# Redesigning a nanobody against a cupin barrel

Our target is the Cupin 2 conserved barrel domain protein from Aminomonas paucivorans.

Target sequence: MEDREPVVKRLKDLRCFTAPDGSHLAEVLHPHREELPGDGAFSLSWASVPPGGATLPHLLEGRTETYWYLEGSGAMTVGESRISVEAGTAVLVPPGTVQWVENPGPGTLAFLCLVSPPWTEESDRRA

Starting nanobody, numbered sequentially along the chain: EVQLVESGGGLVQPGGSLRLSCAASGRTSSIYAYGWFRQAPGKGRELVASIIASDGSTYYPDSVEGRFTISRDNAKRMVYLQMNSLRAEDTAVYYCAAADRFHGLLIVGYWGQGTQVTVSS

A model of the two together, with the target as the first chain:
């Protein structure tokens, strides 16, 4: 197989998990779950949170998680910092730092999560 | 799949205490974490407590730290919020929440209907 071919992912073609409240999550790229060219340095996921939705606090040990907000606006807590977020905002969450996101609405809050090294269940610890 | 039903809300005086309960039913074995959120009139939902199902680790924002305690009884499938030293600003609808884990996210996919807590003299 030629390692020089691009890997192309389209959101409409991904397997999405849809939660009962209308949240969506999709794994976009994960070097441990598919054969990907390159150094395997990160994993990438996509999520959307409906109006009134949220995430719960957690942290990743040994991993940096970078959020890139694509749509909407909301609030993100990282450690003791509370940050207003909107489309075009990047937030880097250092390893071992508690984080969670709230969407007060009125629109959908959507973002990418890039995790480096790639996310694993073992790295995902309590807040 | 998972249903959450809150109870225990009511009217209480400032400085008082109240215990909220959340009964979880359905396919609860997949739930990674539970939480309590509250929503005051004209405001968004805000987190007040969370607990990791597997190890019981808890988290509280500063506004309630030391006053509120989340706990879980796994055998009864119950999640509790003990609220002490209540203040007028704690008046809100309180929601039980549950989340699965996905790629470093605990997106709340399950919400209860809410129970009203009113702190008033």

Every structure and binding change here is a computational prediction, not an experimental observation.

## The CDR3 loop and neighboring CDR1

Our first trial makes L105F and I107V in the binder. Both original residues touch target L25, and the leucine also reaches Y67, F111 and C113. This variant's predicted binding is far weaker than that of the template, our best design so far. No reliable pose emerges, though phenylalanine may be too bulky for that pocket.

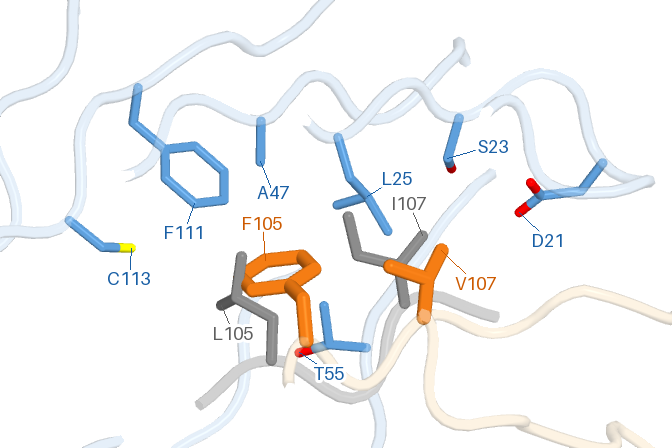
L105F and I107V near target L25, F111 and C113, with old side chains gray, new ones orange and target residues blue. Dashes in these pictures mark polar contacts in a single prediction; the description keeps to bonds found in a majority of the models.

Next come A33T and G35F, at CDR1 positions that only graze target L56. Predicted binding goes down sharply. The complex has no dependable structure, but a ring replacing glycine could crowd the nanobody's own fold.

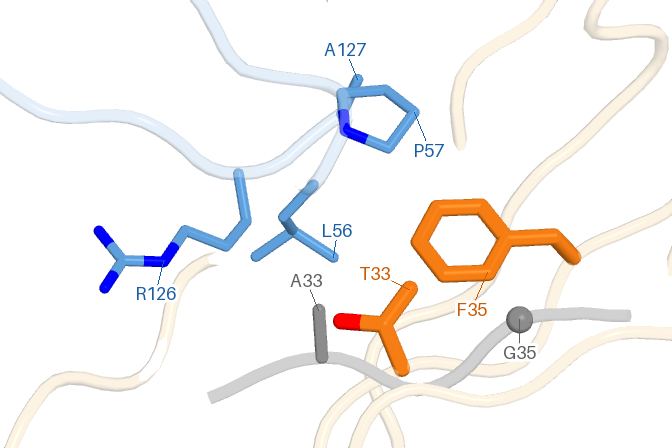
A33T and G35F near target L56 and P57.

Now take Y32E and G109A. The tyrosine hydrogen-bonds to the backbone of target D124, while the glycine pairs backbones with target D21. So, variant versus template: the variant is predicted to bind tighter, and both mutations carry forward. Binder E32 has no stable partner, but A109 keeps the backbone bond and adds packing against target P20. That methyl group may help, although we can't separate the two mutations.

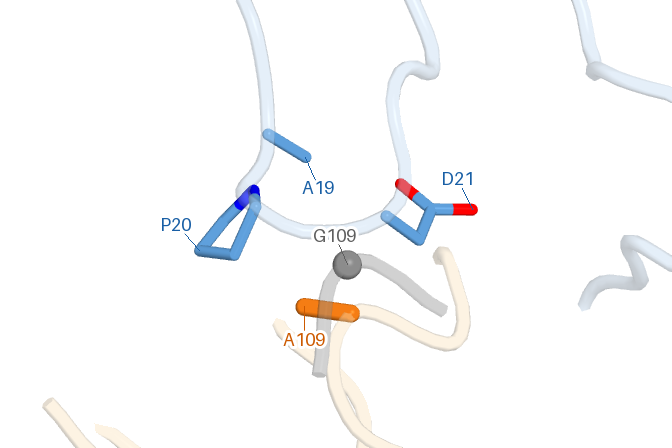
G109A beside target A19, P20 and D21.

The next trial combines D100E, R101I and F102P. The aspartate has no lasting contact, the arginine bonds with target H58 and D124, and the phenylalanine rests on target F17, L25 and A26. We'd expect weaker binding than the template's. Isoleucine finds target L25, but proline only brushes W119. Losing the arginine's salt bridge and binder A109's backbone bond may contribute.

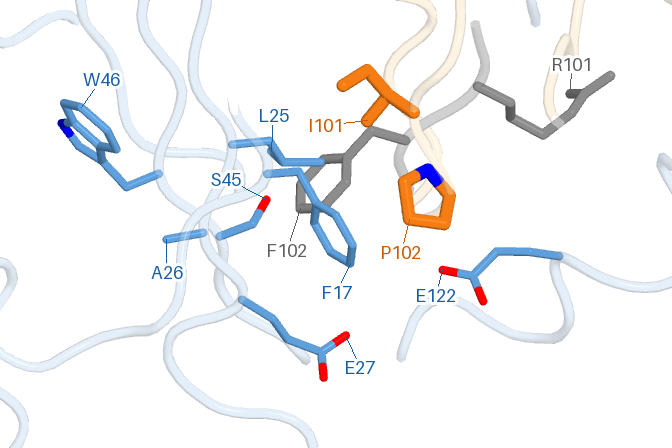
R101I and F102P near target F17, L25 and A26.

Consider I52S with V108A. The isoleucine skims target P57; the valine lies against target A54, T55 and L56, pairing backbones with A54. Here, modelled binding is far weaker than the template's. With no trustworthy pose, contacts can't tell us why.

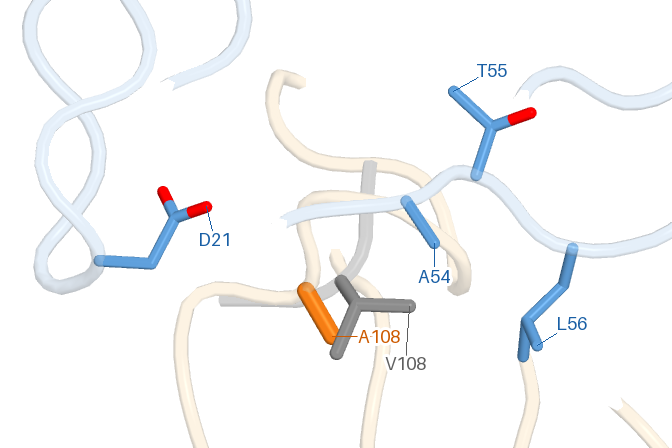
V108A laid onto the template's pose, beside target A54, T55 and L56.

## Around target H58 and L25

Let's try Y59F, G104S and V108I. The tyrosine touches target P57 and V98, the glycine's backbone bonds to target H58, Q99 and D124, and the valine lines target A54 through L56. Predicted binding goes down. Phenylalanine adds target W100 and A127, and isoleucine keeps valine's contacts. Serine reaches target L60, E65 and W119 but retains only the H58 backbone bond, suggesting that a side chain here shifts the loop.

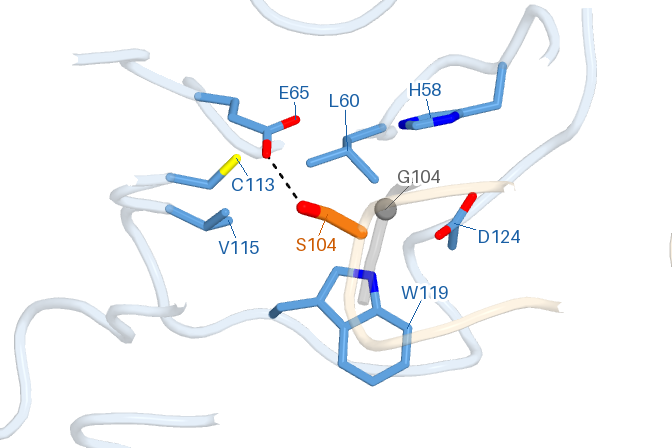
G104S among target H58, L60, E65 and W119.

G104S appears again, now with F102R and Y110S, replacing rings that sit on the target's F17 patch and P20, respectively. Against the template, the variant is predicted to bind more weakly. Binder S104 behaves as before, R102 still touches target F17 and L25, and S110 lets go of target P20. The shared serine is a suspect, but neither trial isolates it.

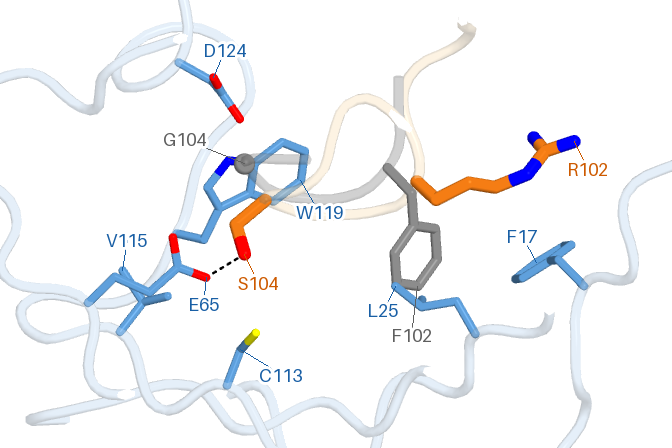
G104S and F102R near target F17, L25, E65 and W119.

Now we make I52G, F102P and L105V. The isoleucine grazes target P57, the phenylalanine covers target F17, L25 and A26, and the leucine meets target Y67 and F111. We'd expect stronger binding, so this becomes the template. Valine keeps both partners, while glycine and proline make only glancing contact. Elsewhere, binder E32 gains a salt bridge to target R126, perhaps because trimming position 52 makes room. Proline also appeared in a losing variant, so its value may depend on context.

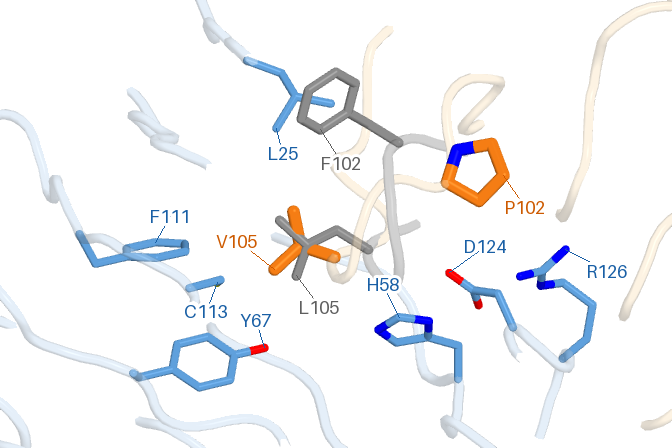
L105V and F102P near target L25, Y67, F111 and R126.

Next are G104T and A109F. The glycine's backbone bonds to target H58, and the alanine now just skirts target A19 through D21. This variant's computed binding is far weaker than the template's. Threonine loses the bond, phenylalanine reaches target F17, and binder W111 leaves target D21. Added bulk plausibly unseats CDR3.

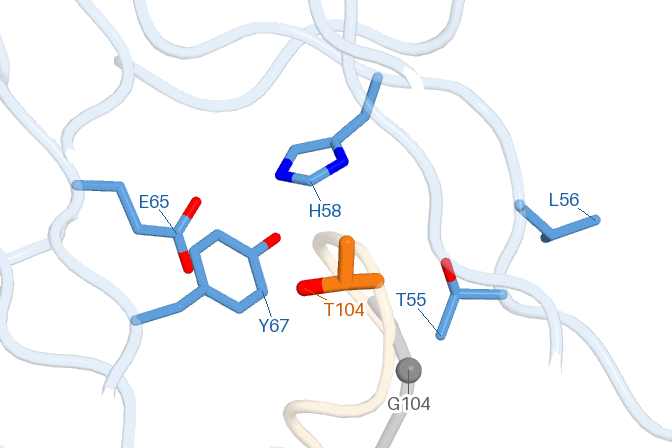
G104T near target H58, E65 and Y67, with the old binder laid onto the new pose.

## The rim, from target F17 to R126

Take G52S, D100E and V108A. The glycine brushes target R126, the aspartate has no regular partner, and the valine lines target A54 through L56. Predicted binding stays about level, so we keep the template. Serine contacts target R126, glutamate grazes F17, and alanine keeps only its backbone bond. A new salt bridge from binder R101 to target E121 may offset the lost packing.

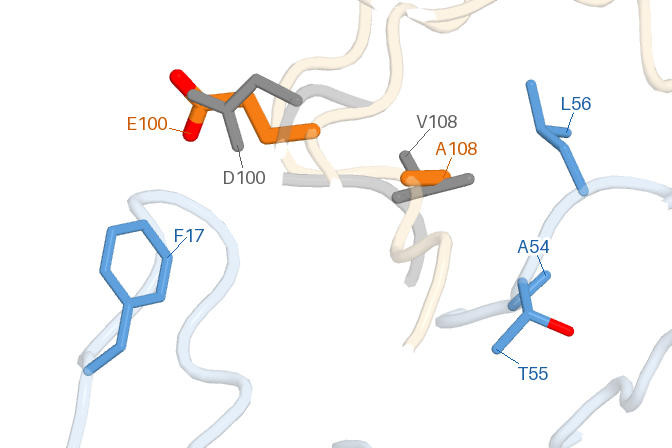
V108A and D100E near target F17, A54 and L56.

What about E32Y, D100E and I107V? Binder E32 bridges to target R126, D100 is unengaged, and I107 touches target L25. Variant and template are predicted to bind about equally, and the template stays. Tyrosine lies against target R126 and bonds to the D124 backbone, perhaps compensating for the salt bridge. The new glutamate skims target F17, and valine adds S23.

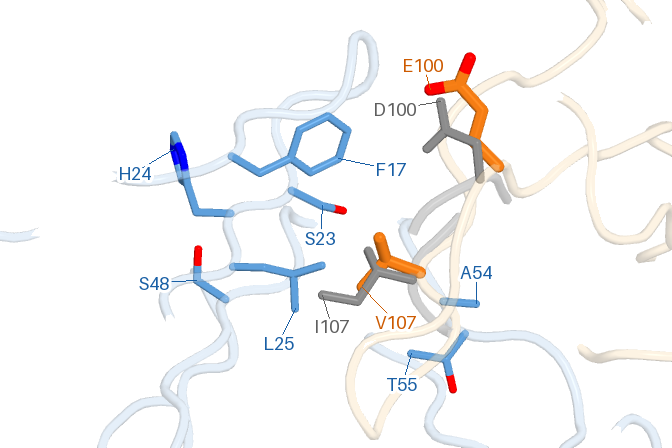
I107V and D100E near target F17, S23 and L25.

We turn to Y59I and R101L. The tyrosine covers target P57, V98, W100 and A127, and the arginine leans on target F17. We'd expect binding on par with the template's, so neither is kept. Both replacements retain those partners, suggesting that nonpolar contact is enough in this setting.

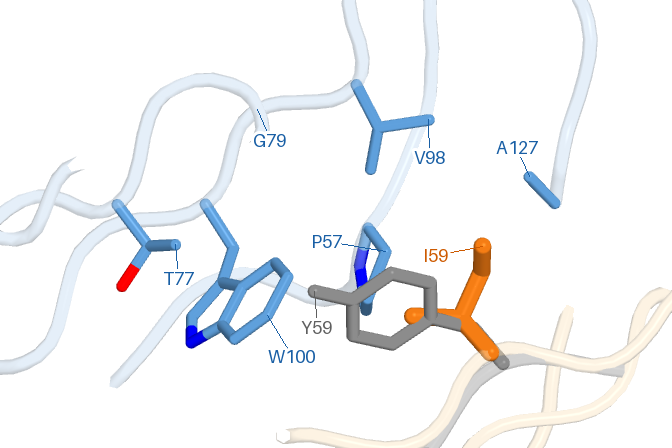
Y59I against target P57, V98, W100 and A127.

Now come P102F, I107V and A109G. The proline lightly touches target W119, D124 and R126, the isoleucine rests on L25, and the alanine grazes the P20 loop. Predicted binding is far weaker than the template's, with no credible pose. Two mutations restore starting residues, so what fits apparently depends on the surrounding sequence.

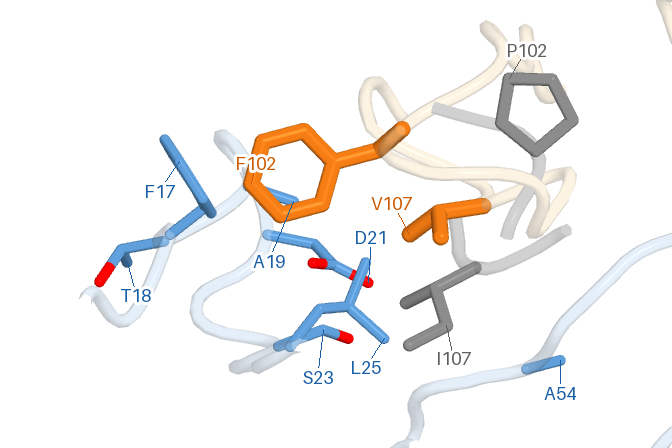
I107V and P102F near target F17, S23 and L25.

In CDR1, E32L and Y34R replace the partner of target R126 and a ring that brushes target L56. Modelled binding goes down. Leucine scarcely reaches R126, and the new arginine only grazes L56. Unlike tyrosine at position 32, leucine offers little in place of the salt bridge, which may explain part of the drop.

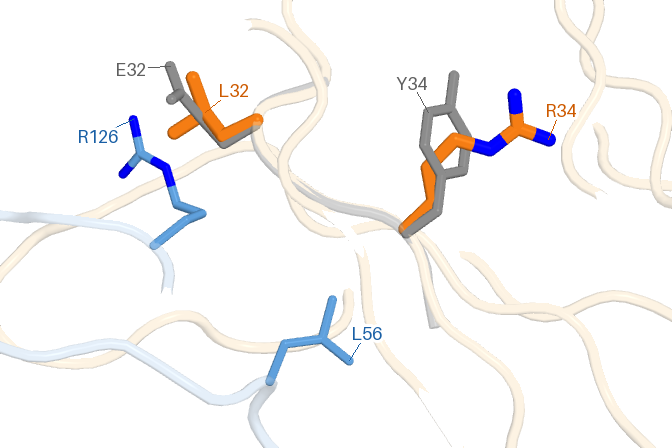
E32L and Y34R near target L56 and R126.

## Along target A54 to P57, and across to W119

This trial combines G35L, S50N and H103F. The glycine skims target L56, the serine sits against P57, and the histidine meets L25 and W119. Set against the template, the variant is predicted to bind far more weakly. All three residues grow, so crowding is plausible, but we have no reliable pose to check.

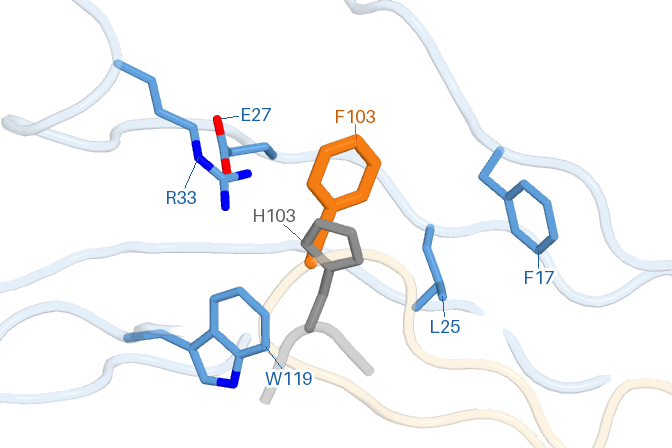
H103F near target L25, E27 and W119.

In CDR2, S50G and G52A change residues that contact target P57 and graze target R126. We'd expect much weaker binding than the template's. Alanine now presses on R126, but glycine leaves P57, and binder L47 loses its backbone bond to target E102. Together, the mutations may shift how this face sits.

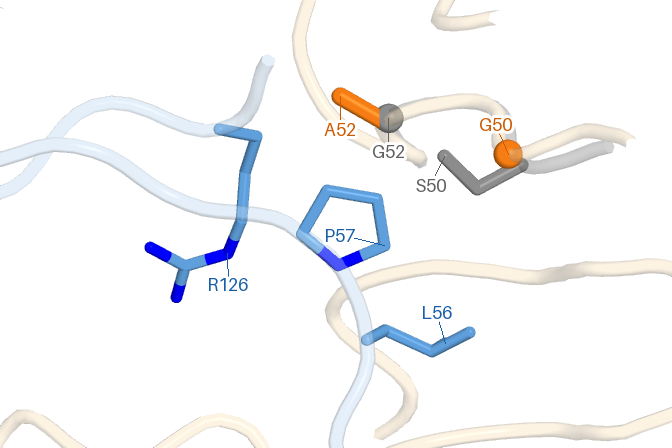
S50G and G52A beside target L56, P57 and R126.

Next we make E32W, G104Y and V108L, where the old residues engage target R126, H58 and the A54 stretch, respectively. Computed binding here is far weaker than the template's. No convincing pose forms, but the result fits the idea that binder position 104 has little room.

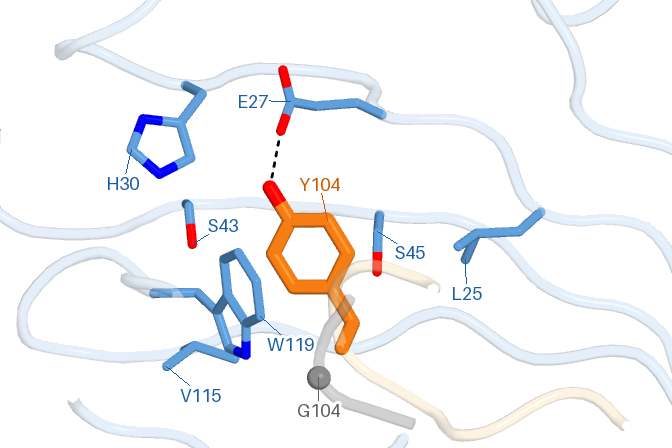
G104Y near target L25, E27, S45 and W119.

Now take D100E and V108A, changing the unengaged aspartate and the valine along target A54 through L56. Predicted binding goes up, and both are kept. Glutamate brushes target F17, alanine holds its backbone bond, and binder R101 moves from target F17 to W119 and D124, despite nearing the like charge of R126. That rearrangement may help, though the contacts don't clearly explain the gain. The same pair with G52S only matched the template, suggesting that the serine cancels the benefit.

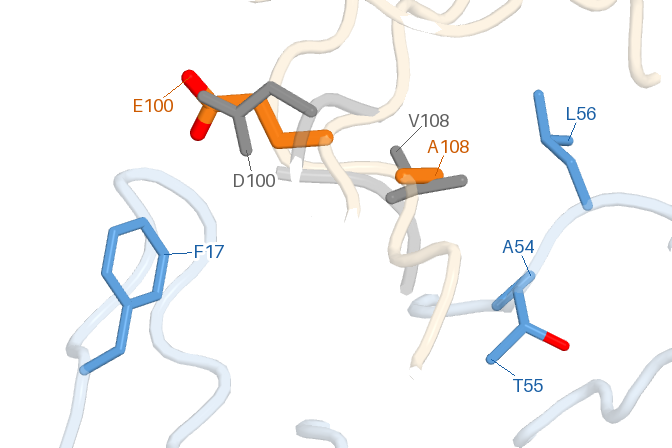
D100E and V108A near target F17, A54, T55 and L56.

## The whole interface

That variant is our best, predicted to bind far better than the start, with a confidently modelled interface. It carries Y32E, I52G, D100E, F102P, L105V, V108A and G109A.

Final sequence: EVQLVESGGGLVQPGGSLRLSCAASGRTSSIEAYGWFRQAPGKGRELVASIGASDGSTYYPDSVEGRFTISRDNAKRMVYLQMNSLRAEDTAVYYCAAAERPHGVLIAAYWGQGTQVTVSS

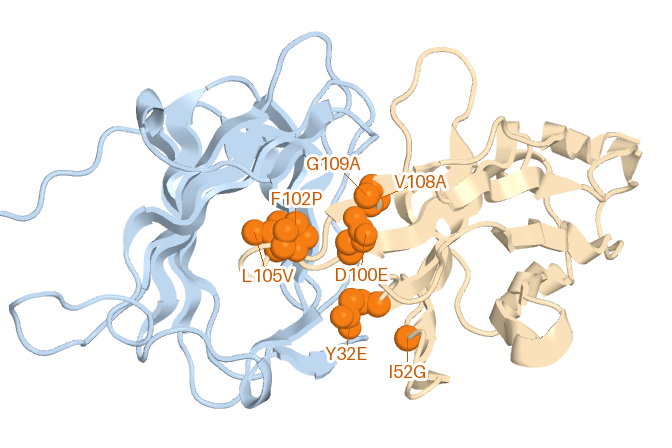
The final complex, with target pale blue, binder pale orange and side chains that differ from the start as orange spheres.

So what does this target want? The predictions favor a CDR3 whose backbone at L106, A108 and A109 bonds to target L56, A54 and D21, with small side chains sufficient at 108 and 109. Binder P102, H103, V105 and I107 supply mostly nonpolar packing around target L25.

Outside CDR3, they favor hydrophobic binder residues at 37, 47 and 59, plus the small S50, over the target's A54 to P57 stretch and W100. At the rim, binder E32 pairs with target R126, and binder R101 with target E121 and D124, although variants with tyrosine at 32 or leucine at 101 hold level.

Finally, the predictions favor glycine at binder positions 52 and 104, and argue against bulk at 35, 105 and 109 or stripping the side chain from 50. Because the mutations come in groups, these preferences remain inferences.